Shaping a nanobody against an archaeal winged helix protein

A phenylalanine sits on a loop of this target, its greasy ring just along the chain from a pair of negatively charged aspartates. The target is a winged helix-turn-helix domain-containing protein from a Nanoarchaeota archaeon, possibly just one domain of it, and the binder is a 114-residue nanobody.

Target sequence: MIKHPELISFILRAKNRKRILSLLEKEYKLPAQLMKETGMYKSHVSRTLKELKDKRLIACKNPDDHTFRFYTLTKKGKVILKEVKEELV

Starting nanobody: DVQLQESGGGLVQAGGSLRLSCAASGSTKKIRARGWWRQAPGKEREFVARIKGPKGGYLADSVKGRFTISIDSAENTLALQMNRLKPEDTAVYYCFAYDSRMYWGQGTQVTVSS

Predicted starting complex, target first:
Amino acid sequence: MIKHPELISFILRAKNRKRILSLLEKEYKLPAQLMKETGMYKSHVSRTLKELKDKRLIACKNPDDHTFRFYTLTKKGKVILKEVKEELV
Amino acid sequence: DVQLQESGGGLVQAGGSLRLSCAASGSTKKIRARGWWRQAPGKEREFVARIKGPKGGYLADSVKGRFTISIDSAENTLALQMNRLKPEDTAVYYCFAYDSRMYWGQGTQVTVSS
């Protein structure tokens, strides 16, 4: 049974959403690291991070730092990413 | 490549102080960010501080006013001065550096007894 069908659909409709969530599963990352690892332009990374943050799937661990922000999955983001992976298998 | 080595950890009573050091070696000219994270047993890693300029930087709310971050550019050594330590500060402290890759030290244990 799919417990979060709207969030799973949101993630699957854009490959970049899943890619960024998957990269954040292993460790905290900066936007510049995400650019390098995905090949995405800065504007695409920024937009994807905002979309994921608006859904509370990711968070910034040092919000007062406006220059080097570290992002990670929230507890919700970890649960939802696990469900996305299980649905595709 | 950048190599990082932490030192200065140990056991200290609550209210005490410790000074952590992180010596950087290798190709350090392109480093753009340096700082500290910590991890307490059974908890997720927590941001502590990032240097901005030779004295000061961004500090987490939990340590603001008690911890000070600084860098000695001549010795290529980042320091974390930890004052008024609390049992909640007990953790392994990791320094990090970023040029276009993320580098981590091996960590140093800080234990604060009540």

Every structure and outcome here is a computed prediction of the interface, with nothing measured. Numbering runs sequentially along each chain and follows no antibody scheme. Each candidate makes its swaps in the reference, the best nanobody so far, and is compared with it.

1. The first candidate combines Arg32Asn in CDR1 with Tyr98Thr in CDR3. Arg32 only grazes the target's Phe68, while Tyr98 rests against its Leu30, Gln33 and Phe68. Introduced into the binder, the pair gives a predicted affinity that is compromised. No reliable binding arrangement emerges, so there are no new contacts to inspect. Threonine may be too short to cover the surface the ring did, though either swap could be responsible.

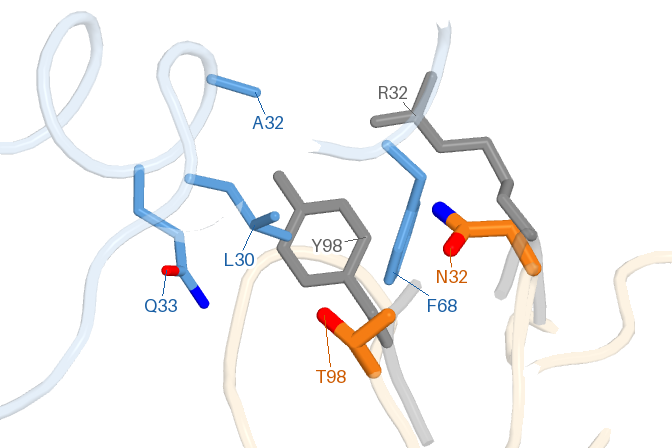
Tyr98Thr and Arg32Asn beside the target's Leu30, Ala32, Gln33 and Phe68, with old side chains gray, new ones orange and target residues blue. These views use one predicted model apiece and draw its polar contacts as dashes; the discussion ignores those that don't recur across predictions.

2. Next come Arg50His and Tyr98Val. Arg50, in CDR2, forms a salt bridge with the target's Asp65 and leans on Phe68, a ring Tyr98 also touches. Should these swaps be adopted, the target is expected to be held far more weakly. The nanobody finds no convincing position. Histidine is shorter than arginine and mostly uncharged, so the salt bridge probably goes, along with some of the tyrosine's packing.

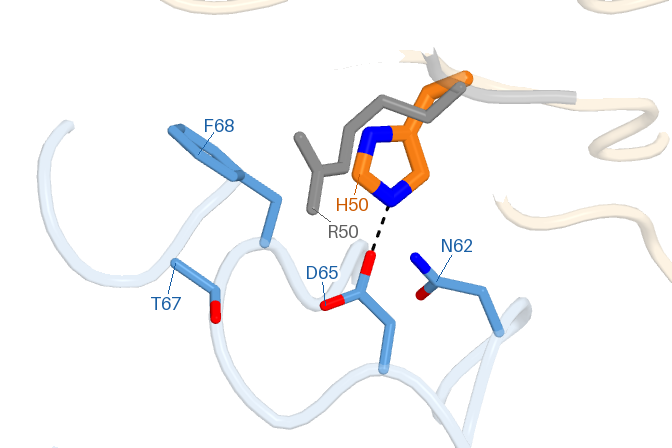
Arg50His near the target's Asn62, Asp65, Thr67 and Phe68.

3. Arg50Met changes the same salt-bridging residue, and Ser100Gln changes a CDR3 serine that brushes the target's Lys36. Introducing both is predicted to lower binding, and the placement is again uncertain. Methionine mimics arginine's greasy stem without its charged tip, which hints that the charge matters, although the glutamine may contribute too.

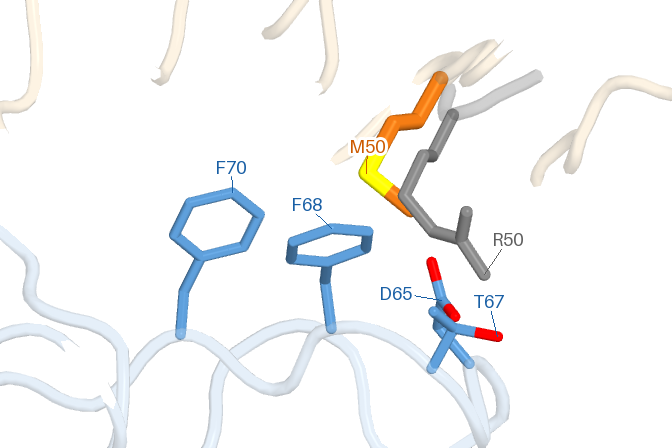
Arg50Met among the target's Asp65, Thr67, Phe68 and Phe70.

4. Tyr58His alters a CDR2 ring lying against the target's Asp64 and Asp65, while Met102Phe alters a CDR3 side chain touching its Leu30 and Phe70. This variant's computed affinity probably sinks below the reference. The complex is too uncertain to read. A rigid ring may fit poorly where flexible methionine sat, or histidine may cover the aspartates less well.

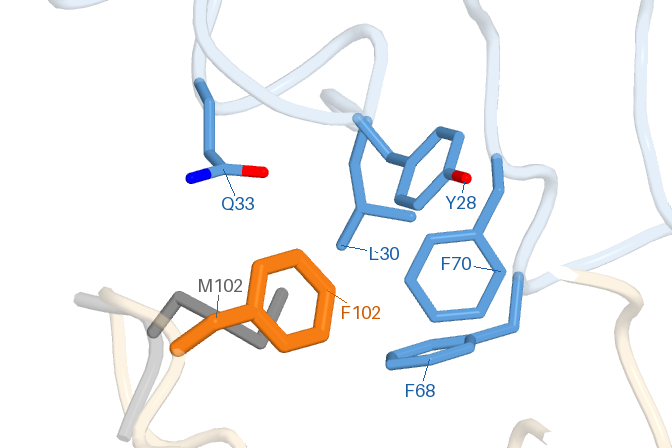
Met102Phe with the target's Tyr28, Leu30, Gln33, Phe68 and Phe70.

5. Lys55Leu changes a CDR2 residue with no lasting target contact, and Met102Leu revisits the methionine on the target's Leu30 and Phe70. Together they give a predicted affinity that is roughly conserved. Leu102 keeps those partners and adds Gln33, Leu55 stays out of contact, and the nanobody's Glu44 moves its salt bridge from the target's Lys78 to Lys61. Leucine seems a fair substitute for the similarly greasy methionine, but the reference stays.

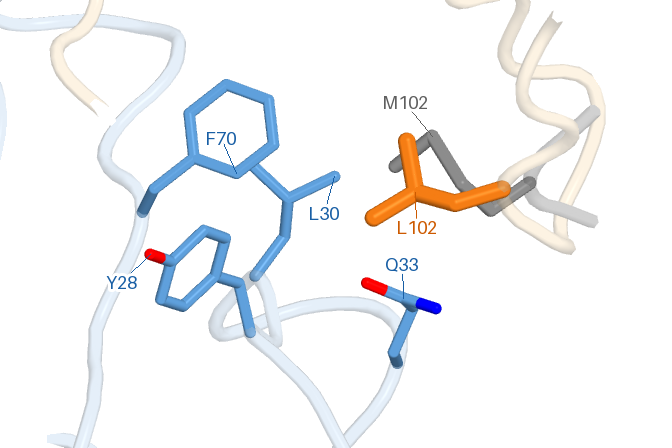
Met102Leu beside the target's Tyr28, Leu30, Gln33 and Phe70.

6. Tyr58Arg replaces the ring on the target's Asp64 and Asp65, and Arg101Tyr replaces a CDR3 residue with no steady partner. With these swaps, the modelled grip on the target is about equally tight. Arg58 hydrogen bonds to the backbone of Asp64 and lies against Asp65, Tyr101 skims the target's Lys36, and the nanobody's Glu44 again trades Lys78 for Lys61. Arginine forms no salt bridge with the aspartates, which may be why its charge brings no gain. The reference is unchanged.

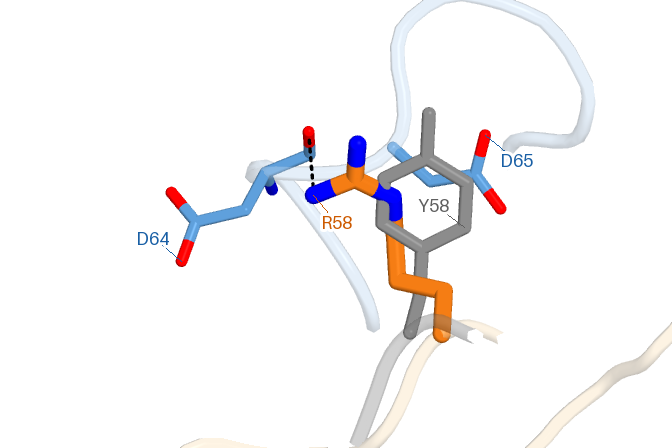
Tyr58Arg next to the target's Asp64 and Asp65.

7. Tyr58Phe removes the hydroxyl from that same ring, and Phe96Met replaces a CDR3 ring resting on the target's Phe70. Introducing them is predicted to raise binding, and this candidate becomes the reference. Phe58 lies on the target's Asp65, and Met96 keeps Phe70. Elsewhere, backbone hydrogen bonds appear from the nanobody's Arg45 to the target's Lys61 and from its Ser100 to Gln33, while its Met102 reaches Tyr28. The pair may let the surfaces settle closer together, though neither swap can be credited alone.

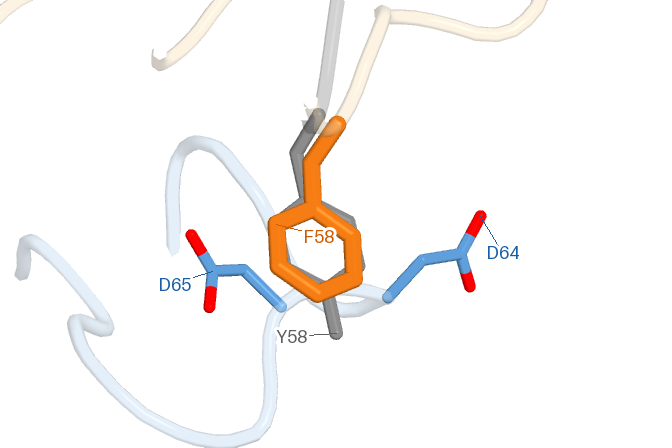
Tyr58Phe alongside the target's Asp64 and Asp65.

8. Ala33Arg in CDR1 is paired with Arg50Ser. Both old residues touch the target's Phe68, and Arg50 also bridges to Asp65. This variant's predicted affinity falls far below the reference, with no dependable docking. An arginine at 33 apparently cannot stand in for the one at 50, and it may put an awkward charge against the target's ring.

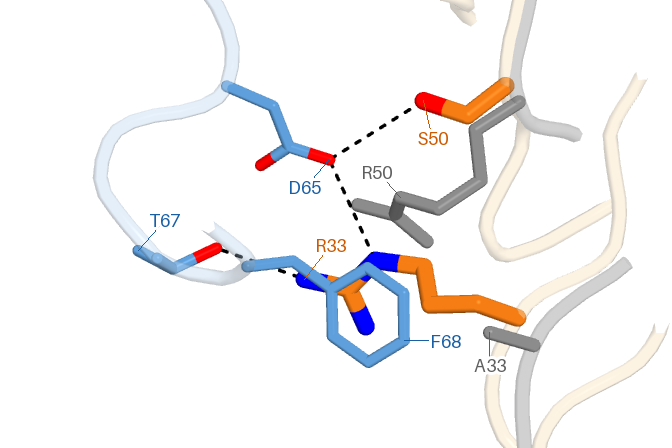
Ala33Arg and Arg50Ser near the target's Asp65, Thr67 and Phe68.

9. Arg50Tyr and Tyr98Val change the residue bridging to the target's Asp65 and the ring spanning its Leu30, Gln33 and Phe68. In the binder, they give a computed affinity that is severely compromised. No clear complex forms in the model. Tyrosine at 50 could offer packing but no positive charge, and valine at 98 probably leaves a gap.

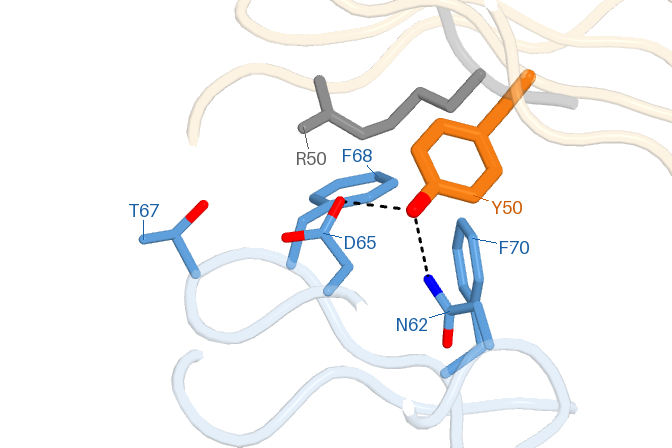
Arg50Tyr among the target's Asn62, Asp65, Thr67, Phe68 and Phe70.

10. Arg50Ser and Tyr98Ser put serine in place of both these large neighbors of the target's Phe68. Should they be adopted, the target is predicted to be held far more weakly. The nanobody has no well-defined seat. Serine likely supplies neither the charge for the target's Asp65 nor the bulk to cover Leu30 and Phe68.

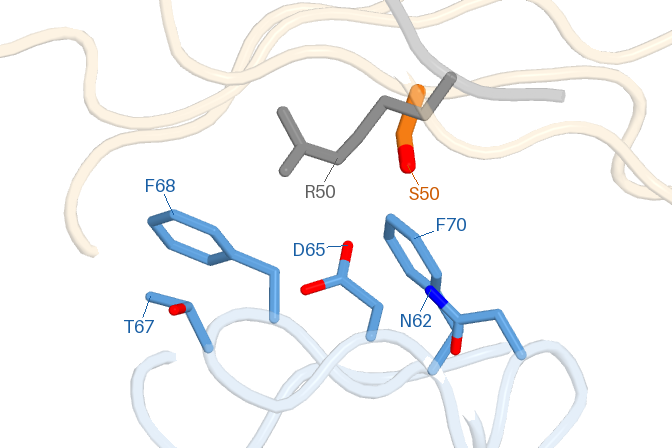
Arg50Ser with the target's Asn62, Asp65, Thr67, Phe68 and Phe70.

11. Ala33Glu changes the small residue on the target's Phe68, and Phe58Leu changes the ring on its Asp65. Introducing the two is expected to lower binding sharply, and no trustworthy arrangement is found. Burying glutamate against an aromatic ring would be costly, and branched leucine may lie less comfortably on the target's loop than phenylalanine.

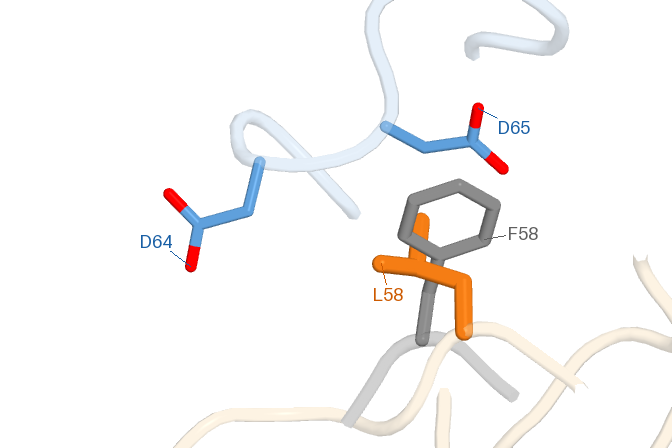
Phe58Leu beside the target's Asp64 and Asp65.

12. Ala33Leu again replaces the alanine on the target's Phe68, while Lys52Asp replaces a CDR2 lysine with no stable contact. This variant's modelled affinity probably rises above the reference, and it takes over that role. Leu33 touches both Phe68 and Phe70, Asp52 meets Phe68, and the nanobody's Phe47 gains Phe70. Its Arg32 and Tyr98 let go of Phe68, and its Ser100 loses the hydrogen bond to Gln33. Fuller greasy packing across the target's rings plausibly outweighs these losses, though the aspartate may help as well.

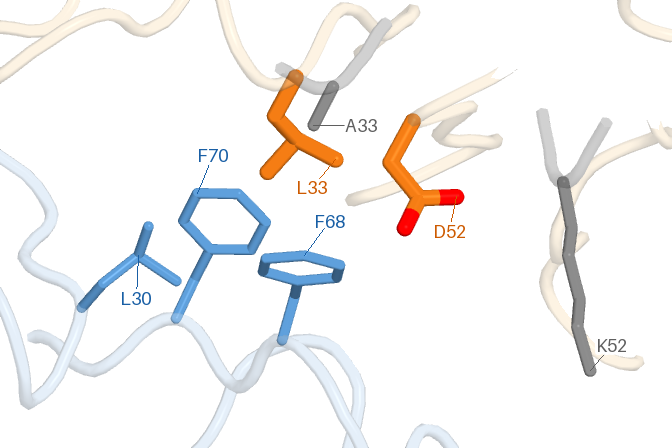
Ala33Leu and Lys52Asp near the target's Leu30, Phe68 and Phe70.

13. Met96Leu alters a side chain on the target's Phe70, and Ser100Lys alters one that lightly touches its Gln33 and Lys36. The pair gives a predicted affinity that is badly compromised. Without a credible complex, the cause is a guess: the new lysine might repel the target's Lys36, or leucine might fit Phe70 less well than methionine or phenylalanine.

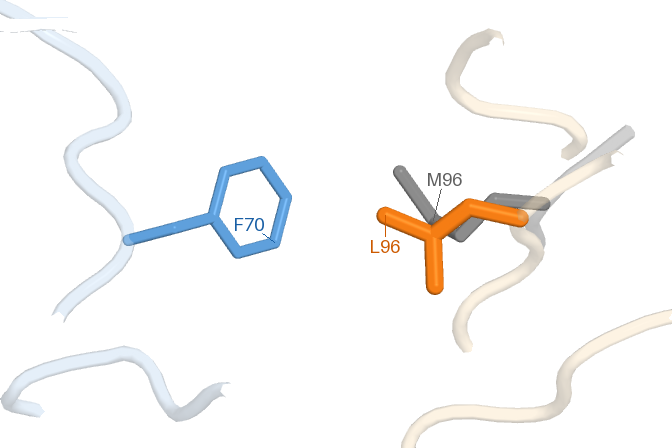
Met96Leu next to the target's Phe70.

14. Leu33Ala and Asp52Ser change the leucine spanning the target's Phe68 and Phe70 and the aspartate touching Phe68. With both adopted, the target is expected to be held more weakly. Ala33 and Ser52 each touch Phe68, and the nanobody's Tyr98 returns to it, but position 33 no longer reaches Phe70. That supports a role for leucine's extra reach, although position 52 has changed too.

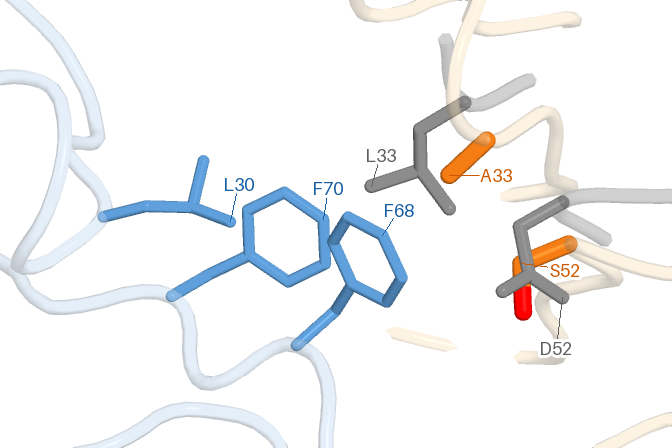
Leu33Ala and Asp52Ser beside the target's Leu30, Phe68 and Phe70.

15. Lys55Gly replaces a lysine with no regular contact, and Met102Asn replaces the methionine now resting on the target's Tyr28 and Phe70. Introducing them is predicted to raise binding, making this the new reference. Asn102 sits against the target's Glu27 and hydrogen bonds to it, to Gln33 and to the backbone of Tyr28. The nanobody's Trp104 also gains a hydrogen bond to Glu27. An amide both donates and accepts hydrogen bonds, which seems to suit this polar edge. Gly55 makes no steady contact but could help indirectly by letting CDR2 bend.

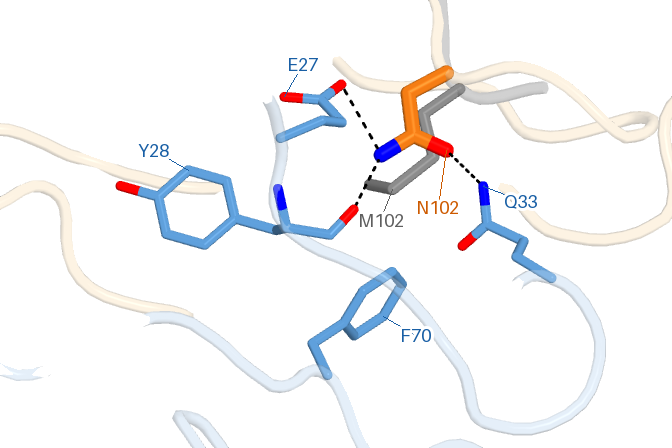
Met102Asn among the target's Glu27, Tyr28, Gln33 and Phe70.

16. Phe58Ile changes the ring now lying on the target's Asp64 and Asp65, and Asn102Ser changes the amide bonded to its Glu27, Tyr28 and Gln33. This variant's computed affinity sinks far below the reference, and its position on the target is unresolved. Serine probably offers neither asparagine's bonding nor methionine's packing, and isoleucine, like leucine, may be the wrong shape at 58.

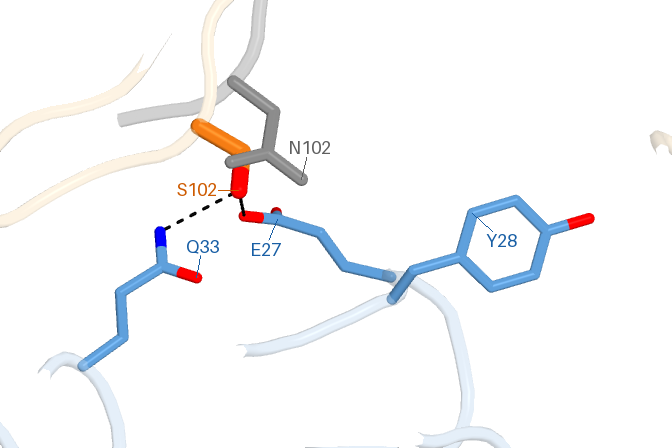
Asn102Ser near the target's Glu27, Tyr28 and Gln33.

17. Lys29Ser changes a CDR1 residue with no persistent contact, while Asn102Leu replaces the same hydrogen-bonding amide. Introduced together, they give a predicted affinity that is about conserved, so the reference stands. Ser29 stays out of contact, and Leu102 nestles against the target's Glu27, Tyr28 and Phe70. Packing appears to make up for the lost hydrogen bonds, suggesting this spot accepts either chemistry in a medium-sized side chain.

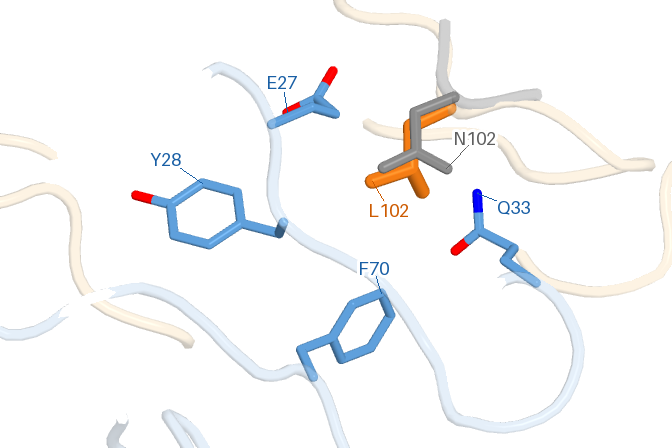
Asn102Leu beside the target's Glu27, Tyr28, Gln33 and Phe70.

18. Ser100Phe replaces the serine grazing the target's Gln33 and Lys36, and Asn102Pro replaces the amide bonded to its Glu27, Tyr28 and Gln33. Should both be adopted, the target is predicted to be held far more weakly. No convincing complex results. Proline cannot donate hydrogen bonds and may distort CDR3, while phenylalanine may crowd the target's helix.

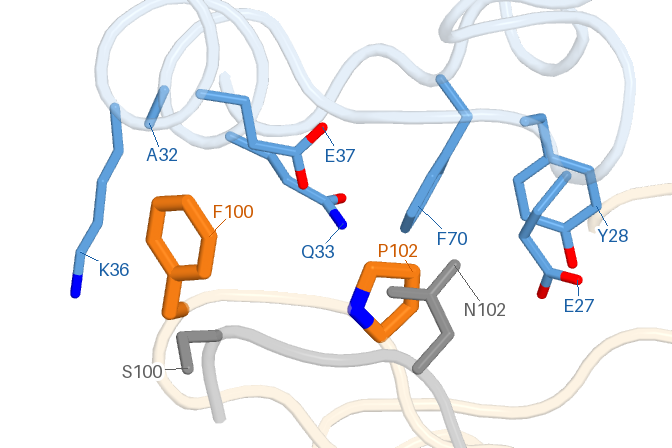
Asn102Pro and Ser100Phe with the target's Glu27, Tyr28, Ala32, Gln33, Lys36, Glu37 and Phe70.

The best design overall is candidate 15, carrying Ala33Leu, Lys52Asp, Lys55Gly, Tyr58Phe, Phe96Met and Met102Asn. It is predicted to bind far better than the starting nanobody, with moderate confidence in the modelled interface.

Final nanobody: DVQLQESGGGLVQAGGSLRLSCAASGSTKKIRLRGWWRQAPGKEREFVARIDGPGGGFLADSVKGRFTISIDSAENTLALQMNRLKPEDTAVYYCMAYDSRNYWGQGTQVTVSS

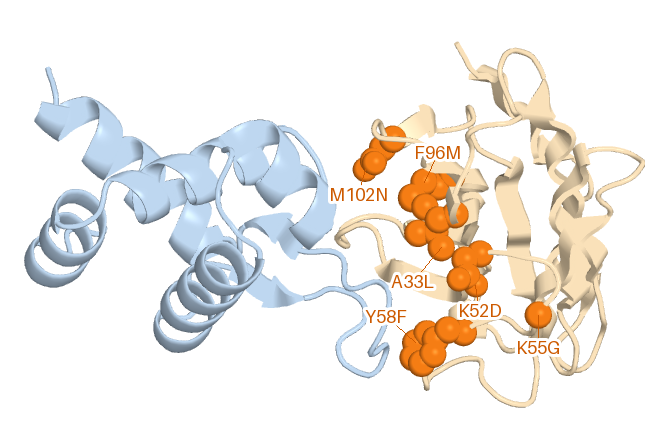
The whole final complex, with the target pale blue, the binder pale orange and side chains that differ from the start as orange spheres.

So what does this target want? The predictions favor greasy cover for its Phe68 and Phe70, supplied by the nanobody's Leu33 and Met96 and the framework's Trp37 and Phe47, with Asp52 also against Phe68. They favor keeping Arg50 opposite the target's Asp65 and Tyr98 on its Leu30 and Gln33. Position 58 does best with phenylalanine against the aspartates, though tyrosine and arginine are tolerated. Position 102 suits a medium side chain, either asparagine bonding to the target's Glu27, Tyr28 and Gln33 or leucine packing there. The framework's Glu44, Arg45 and Trp104 complete the interface at the target's Lys61, Tyr28 and Glu27.

Since swaps always came in pairs, the warnings are provisional. The predictions disfavor replacing the nanobody's Arg50, shrinking Tyr98, placing a charge at 33, using leucine or isoleucine at 58, enlarging Ser100, and putting serine, proline or phenylalanine at 102.